Interviewer: A phenylalanine in one of the target's loops sits among side chains from both antibody chains. The target is an acylphosphatase from Megamonas, and the binder is an antibody Fv.

The target sequence is: MTDVKRYKAILTGRVQGVGLRFFTMENASKLGLTGWVKNMADGTVHLEVQGEDSVITEFVNIIKKGNFIINVETFDAEEIPVIEEEKAFIIRN

The starting design is: VH: QVQLQESGPGLVKPSQTLSLTCSFSGFSLSSSDFQAGWIRQPSGKGLEWLAHIFLDDKTYYNPSLKSRLTISKDTSKNQVSLKITSVTAADTAVYFCAHFDPFKASPGYWGQGTLVTVSS VL: DIQMTQSTSSLSASVGDRVTITCRASQSVGYNLNWYQQKPGKAVKLLIYYASELHSGVPSRFSGSGSGTDYTLTISSLQQEDFATYFCQQAVSVPATFGQGTKLEIK

How do they meet?

Designer: That residue is target F68, numbering sequentially along each chain rather than by an antibody convention. Light-chain CDR-L3 and heavy-chain F100 gather around it. The heavy chain also reaches target loop residues R14 and I69, while the light chain lies along a target helix bearing F22, F23, E26, N27 and K30. These structures are predictions, and every change in binding is computed from them, not measured.

Interviewer: What does light-chain N32→Y, in CDR-L1, do?

Designer: It is predicted to bind more weakly than the start, which remains the incumbent, our best design so far. The asparagine only grazes target F23, G66 and N67. The mutant cannot be placed reliably on the target, so it is only an inference that tyrosine's ring needs more room than is available.

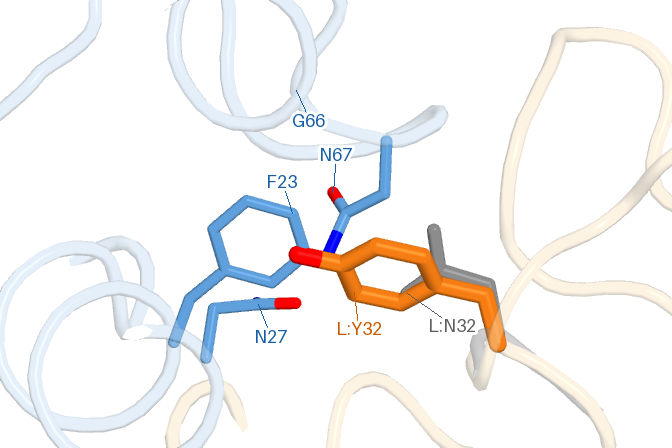
Light-chain N32→Y is overlaid on the earlier pose, with the old side chain gray, the new one orange, and target F23, N27, G66 and N67 blue. These views use one predicted model apiece and draw its polar contacts as dashes; the text follows the consensus of the predictions, so the two can differ.

Interviewer: And light-chain Y50→I, in CDR-L2?

Designer: Weaker binding is predicted. The tyrosine rests against target F23, E26 and K30 and hydrogen-bonds to N27. Isoleucine has neither the broad ring nor the hydroxyl, which may explain the loss, although the mutant's pose is too uncertain to interpret.

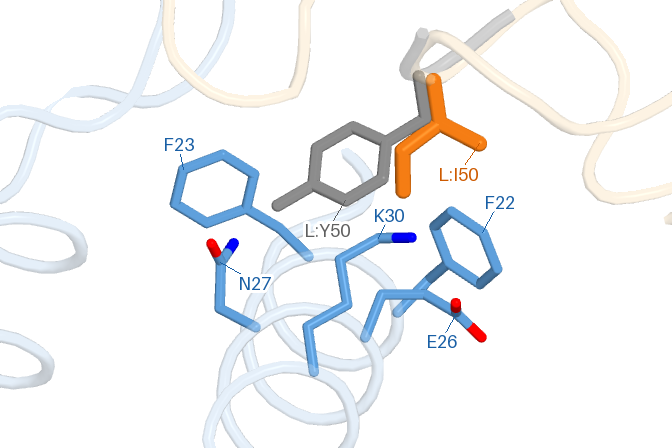
Light-chain Y50→I is overlaid on the earlier pose beside target F22, F23, E26, N27 and K30.

Interviewer: How does heavy-chain A105→H fare in CDR-H3?

Designer: This mutant is also predicted to bind more weakly. Alanine just brushes target N67 and I69, and no trustworthy pose emerges with histidine. The larger side chain may crowd that target loop.

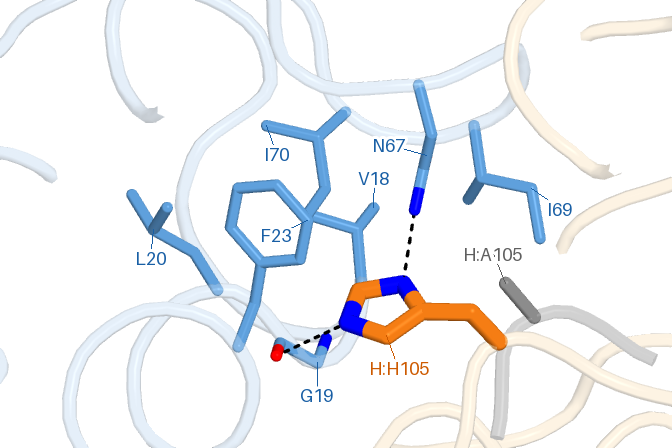
Heavy-chain A105→H is shown with target V18, G19, L20, F23, N67, I69 and I70.

Interviewer: What about light-chain E53→H, in CDR-L2?

Designer: It is predicted to bind more tightly and becomes the incumbent. Glutamate forms a salt bridge with target K30 but sits near the negative charge of E26. Histidine gives up the bridge, lies against target F22 and E26, and hydrogen-bonds to E26. Replacing repulsion with a hydrogen bond plausibly outweighs the lost bridge.

Other contacts shift too. Light-chain N32 gains a hydrogen bond to target N67, heavy-chain P102 meets target G17, and heavy-chain K58 replaces Y60 in packing against target R14. Light-chain Y50 loses its packing with target K30.

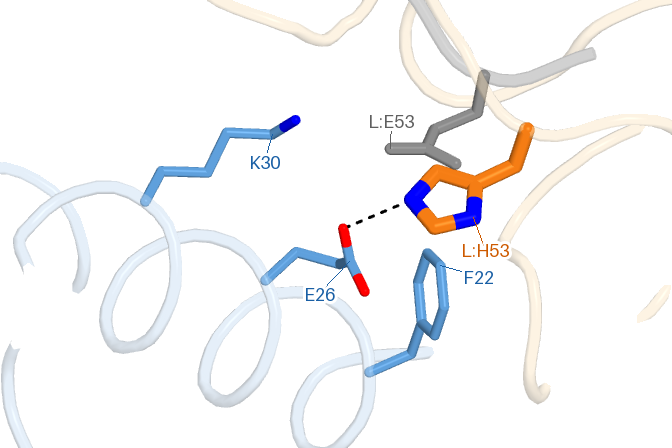
Light-chain E53→H is shown with target F22, E26 and K30.

Interviewer: And light-chain V92→Q, in CDR-L3?

Designer: Much tighter binding is predicted, so this substitution joins light-chain H53 in the incumbent. Both residues make a backbone-to-backbone hydrogen bond with target F68, but glutamine adds a bond to the backbone of target G66. Its longer, polar side chain probably secures that loop in a way valine cannot. Heavy-chain D33 also comes against target G17.

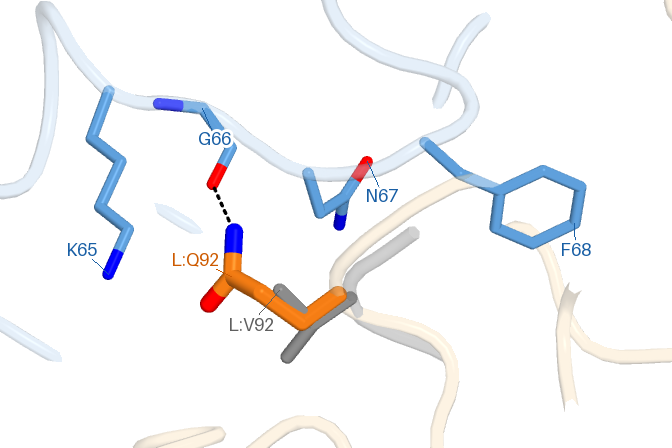
Light-chain V92→Q appears beside target K65, G66, N67 and F68.

Interviewer: What happens with heavy-chain L55→W, in CDR-H2?

Designer: The mutant is predicted to bind more tightly, and the tryptophan is carried forward. Leucine has no consistent contact with the target, whereas tryptophan reaches target R14 and V18. A broad indole suits both an arginine side chain and a hydrophobic valine, which likely more than repays the loss of heavy-chain D33's contact with target G17.

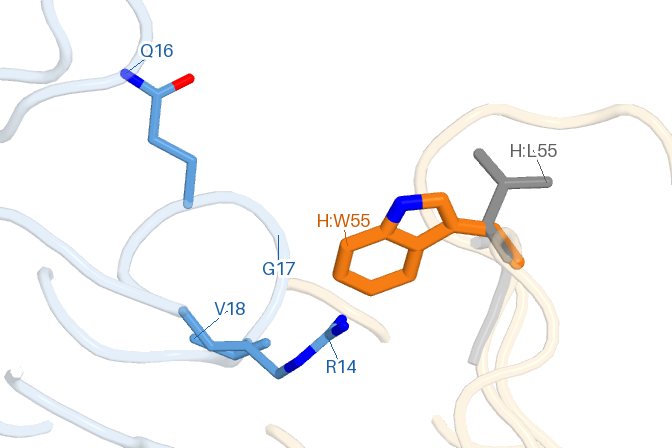
Heavy-chain L55→W is shown with target R14, Q16, G17 and V18.

Interviewer: How does light-chain H53→Y compare?

Designer: It is predicted to bind more weakly, so histidine stays. Either ring touches target F22 and E26 and hydrogen-bonds to E26. The contacts do not explain the difference.

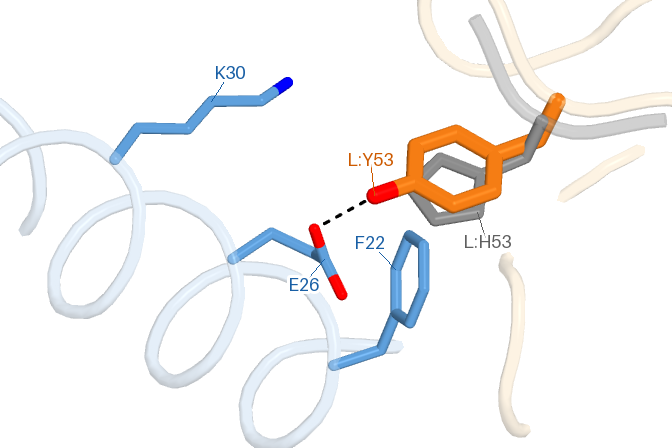
Light-chain H53→Y appears beside target F22, E26 and K30.

Interviewer: What about light-chain A96→P, in CDR-L3?

Designer: Predicted binding is about the same, and the incumbent keeps alanine. Both compact, nonpolar residues sit against target F68, so proline seems able to do the same job. Heavy-chain F103 loses contact with target R21 at no evident cost.

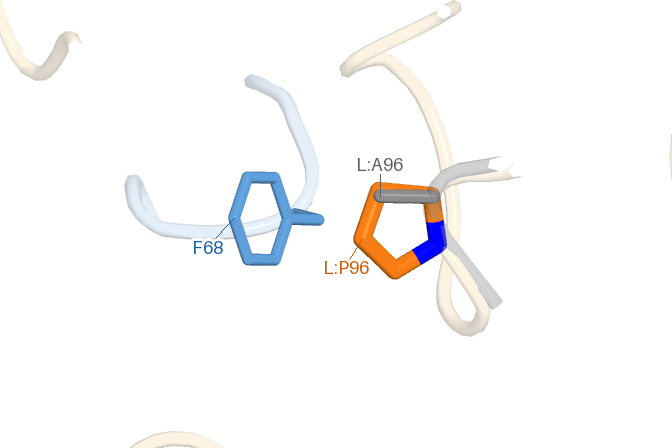
Light-chain A96→P is shown with target F68.

Interviewer: And heavy-chain D56→N, in CDR-H2?

Designer: The prediction is weaker binding. Aspartate makes a salt bridge with target R14, while asparagine keeps no lasting target contact. Their similar size points to the lost charge as the cause. Heavy-chain K58 also leaves target R14, and new contacts do not compensate: heavy-chain Y60 hydrogen-bonds to that arginine, and heavy-chain A105 meets target I69.

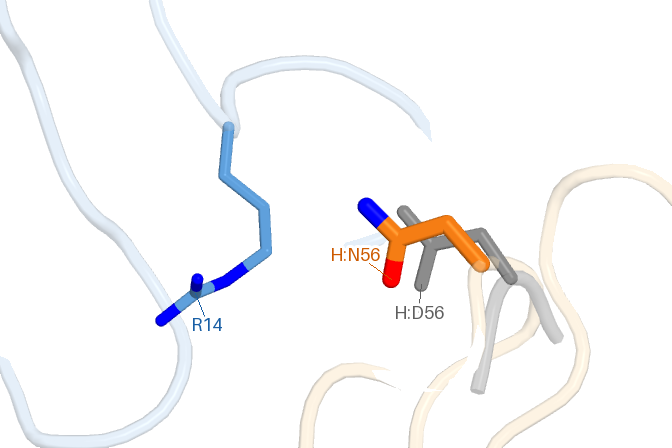
Heavy-chain D56→N appears beside target R14.

Interviewer: What does light-chain Y50→R do?

Designer: This mutant is predicted to bind more weakly. In the incumbent, tyrosine covers target F22, F23 and E26 and hydrogen-bonds to N27. Arginine trades all that for a salt bridge with target E26. Heavy-chain contacts rearrange as well, including loss of the backbone bond from P102 to target G19. Taken with the isoleucine mutant, this suggests that the helix favors an aromatic ring with a polar tip here.

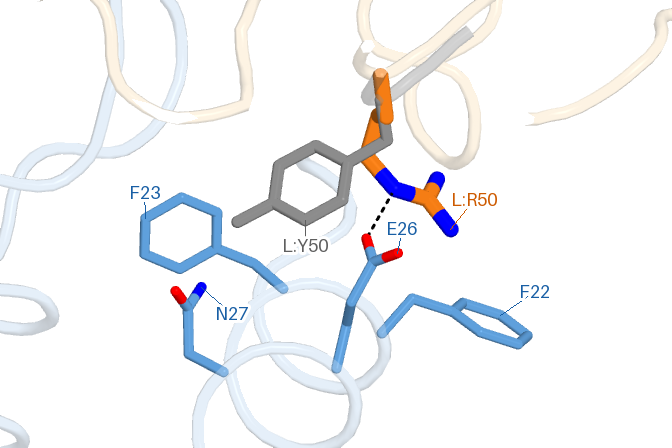
Light-chain Y50→R is shown with target F22, F23, E26 and N27.

Interviewer: How does heavy-chain P102→G fare in CDR-H3?

Designer: There is little change in predicted binding, so proline stays. Proline leans on target G17 and bonds backbone to backbone with G19. Glycine loses the packing but bonds to the backbones of both target V18 and G19. Elsewhere, heavy-chain H52 and A105 gain contact with target I69, while heavy-chain W55 and F100 lose target R14 and F68, respectively. The gains and losses may cancel.

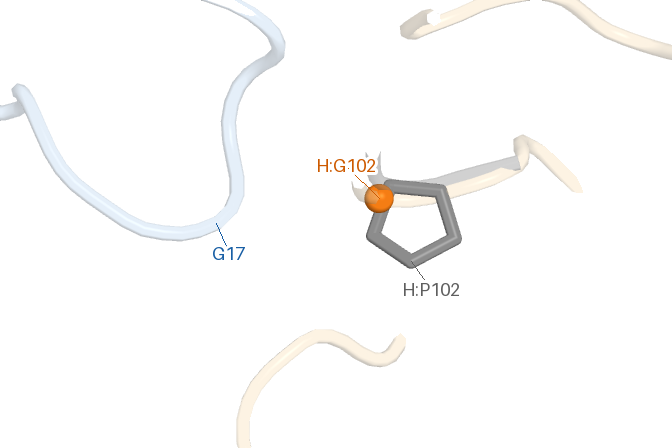
Heavy-chain P102→G appears beside target G17.

Interviewer: And light-chain Y49→F, in the framework?

Designer: It is predicted to bind about as tightly as the incumbent, which stands. Both rings rest on target F22, suggesting that the hydroxyl contributes little.

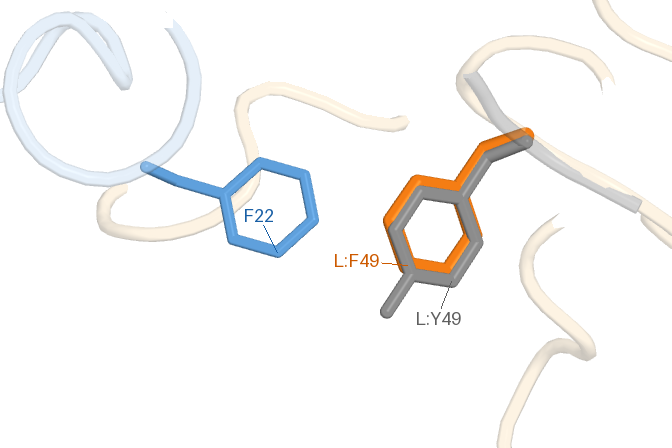
Light-chain Y49→F is shown with target F22.

Interviewer: What about light-chain S28→D, in CDR-L1?

Designer: Predicted binding is essentially unchanged, and serine is retained. Either residue only skims target K65. The added negative charge forms no salt bridge with that lysine, perhaps because the position is too peripheral.

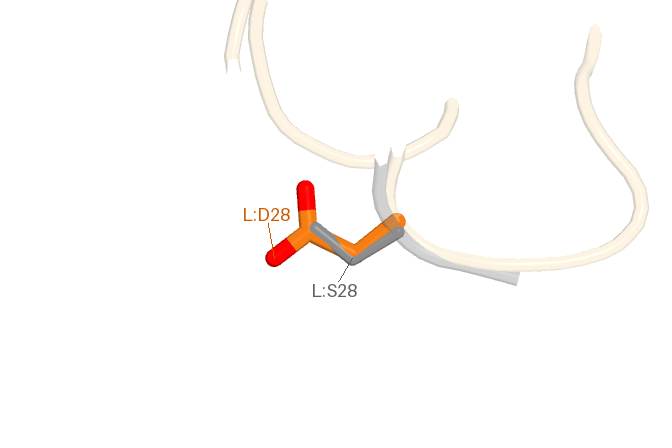
Light-chain S28→D is shown with no target residue near enough to draw.

Interviewer: What happens with heavy-chain P102→Y?

Designer: Weaker binding is predicted. Tyrosine preserves the packing with target G17 and the backbone bond to G19, but heavy-chain W55 loses target R14 and heavy-chain F103 loses target R21. Each loss also occurs in a neutral mutant, so the contacts offer no firm explanation. Since glycine is tolerated, bulk may be the difficulty.

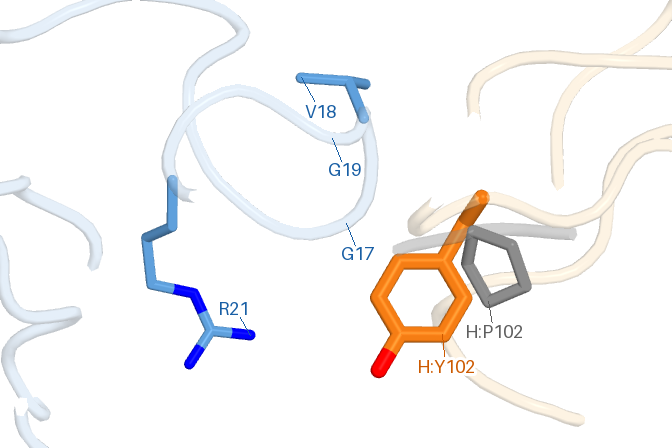
Heavy-chain P102→Y appears beside target G17, V18, G19 and R21.

Interviewer: And light-chain A91→S, in CDR-L3?

Designer: The two are roughly level in predicted binding, so alanine remains. Serine keeps both the packing and the backbone hydrogen bond with target F68, as a similarly small residue might. The same heavy-chain contacts with target R14 and R21 disappear as in the previous mutant, here without a clear penalty.

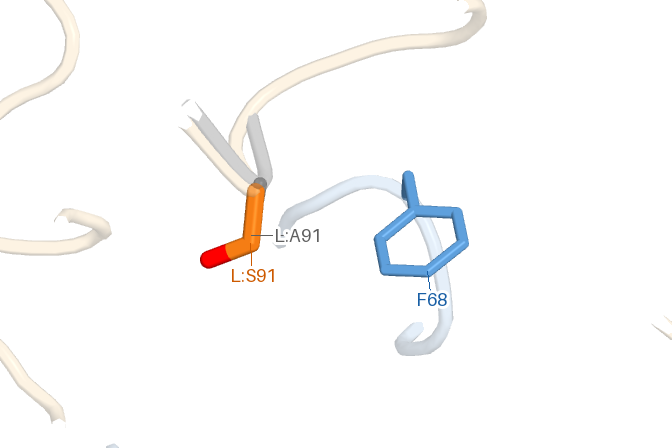
Light-chain A91→S is shown with target F68.

Interviewer: What does heavy-chain Q35→Y, in CDR-H1, do?

Designer: It is predicted to bind far more weakly. Glutamine hydrogen-bonds to the backbone of target G17, whereas tyrosine lies against I69. Heavy-chain W55 loses both target R14 and V18, and heavy-chain Y60 loses target F68, although heavy-chain F54 and A105 gain some packing. The ring probably removes a polar anchor and unsettles its neighbors.

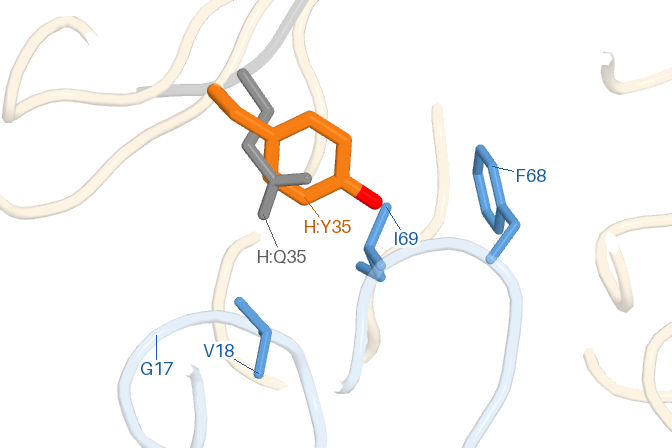
Heavy-chain Q35→Y appears beside target G17, V18, F68 and I69.

Interviewer: How does light-chain N32→V compare?

Designer: Much weaker binding is predicted. Asparagine's hydrogen bond to target N67 gives way to simple packing, since valine has no polar side-chain group. With tyrosine also unfavorable in the starting design, this position appears to need a residue that is both compact and polar.

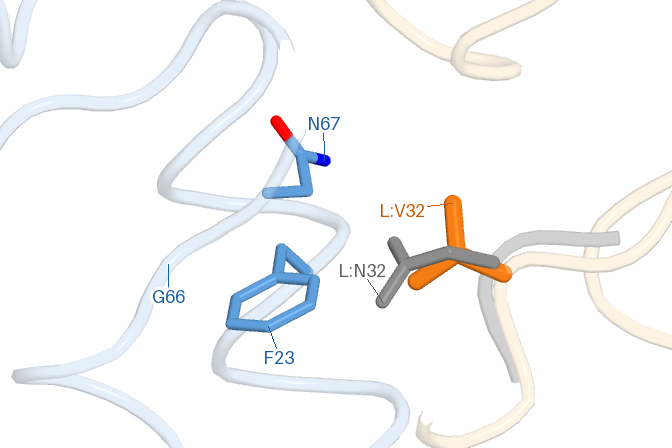
Light-chain N32→V is shown with target F23, G66 and N67.

Interviewer: Which design is best overall?

Designer: The incumbent, combining light-chain E53→H/V92→Q with heavy-chain L55→W. It is predicted to bind far more tightly than the start, and its interface is modelled with confidence.

Its sequence is: VH: QVQLQESGPGLVKPSQTLSLTCSFSGFSLSSSDFQAGWIRQPSGKGLEWLAHIFWDDKTYYNPSLKSRLTISKDTSKNQVSLKITSVTAADTAVYFCAHFDPFKASPGYWGQGTLVTVSS VL: DIQMTQSTSSLSASVGDRVTITCRASQSVGYNLNWYQQKPGKAVKLLIYYASHLHSGVPSRFSGSGSGTDYTLTISSLQQEDFATYFCQQAQSVPATFGQGTKLEIK

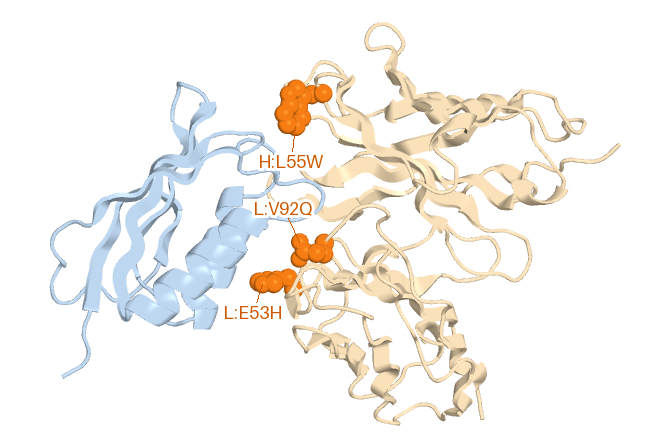
The whole final complex shows the target in pale blue and the binder in pale orange, with side chains that differ from the start as orange spheres.

Interviewer: So what does this target want from a binder?

Designer: Around target F68, the predictions favor close packing backed by hydrogen bonds. Compact light-chain residues at 91, 94 and 96 and the rings of heavy-chain H52, Y60 and F100 surround the phenylalanine. Amides hold its loop, with light-chain Q92 bonding to the target G66 backbone and light-chain N32 to target N67.

Along the target helix, they favor rings: tyrosine or phenylalanine at light-chain 49, tyrosine at 50, and histidine at 53, where it pairs with target E26.

For the target loop from R14 to G19, they favor tryptophan at heavy-chain 55, a negative charge at 56, glutamine at 35, and proline or glycine at 102, whose backbone supplies a hydrogen bond.

The predictions argue against bulky rings at heavy-chain 35, 102 and 105 or light-chain 32, and against glutamate or tyrosine at light-chain 53. Above all, they disfavor trading the hydrogen bonds of heavy-chain Q35 and light-chain N32 for packing alone.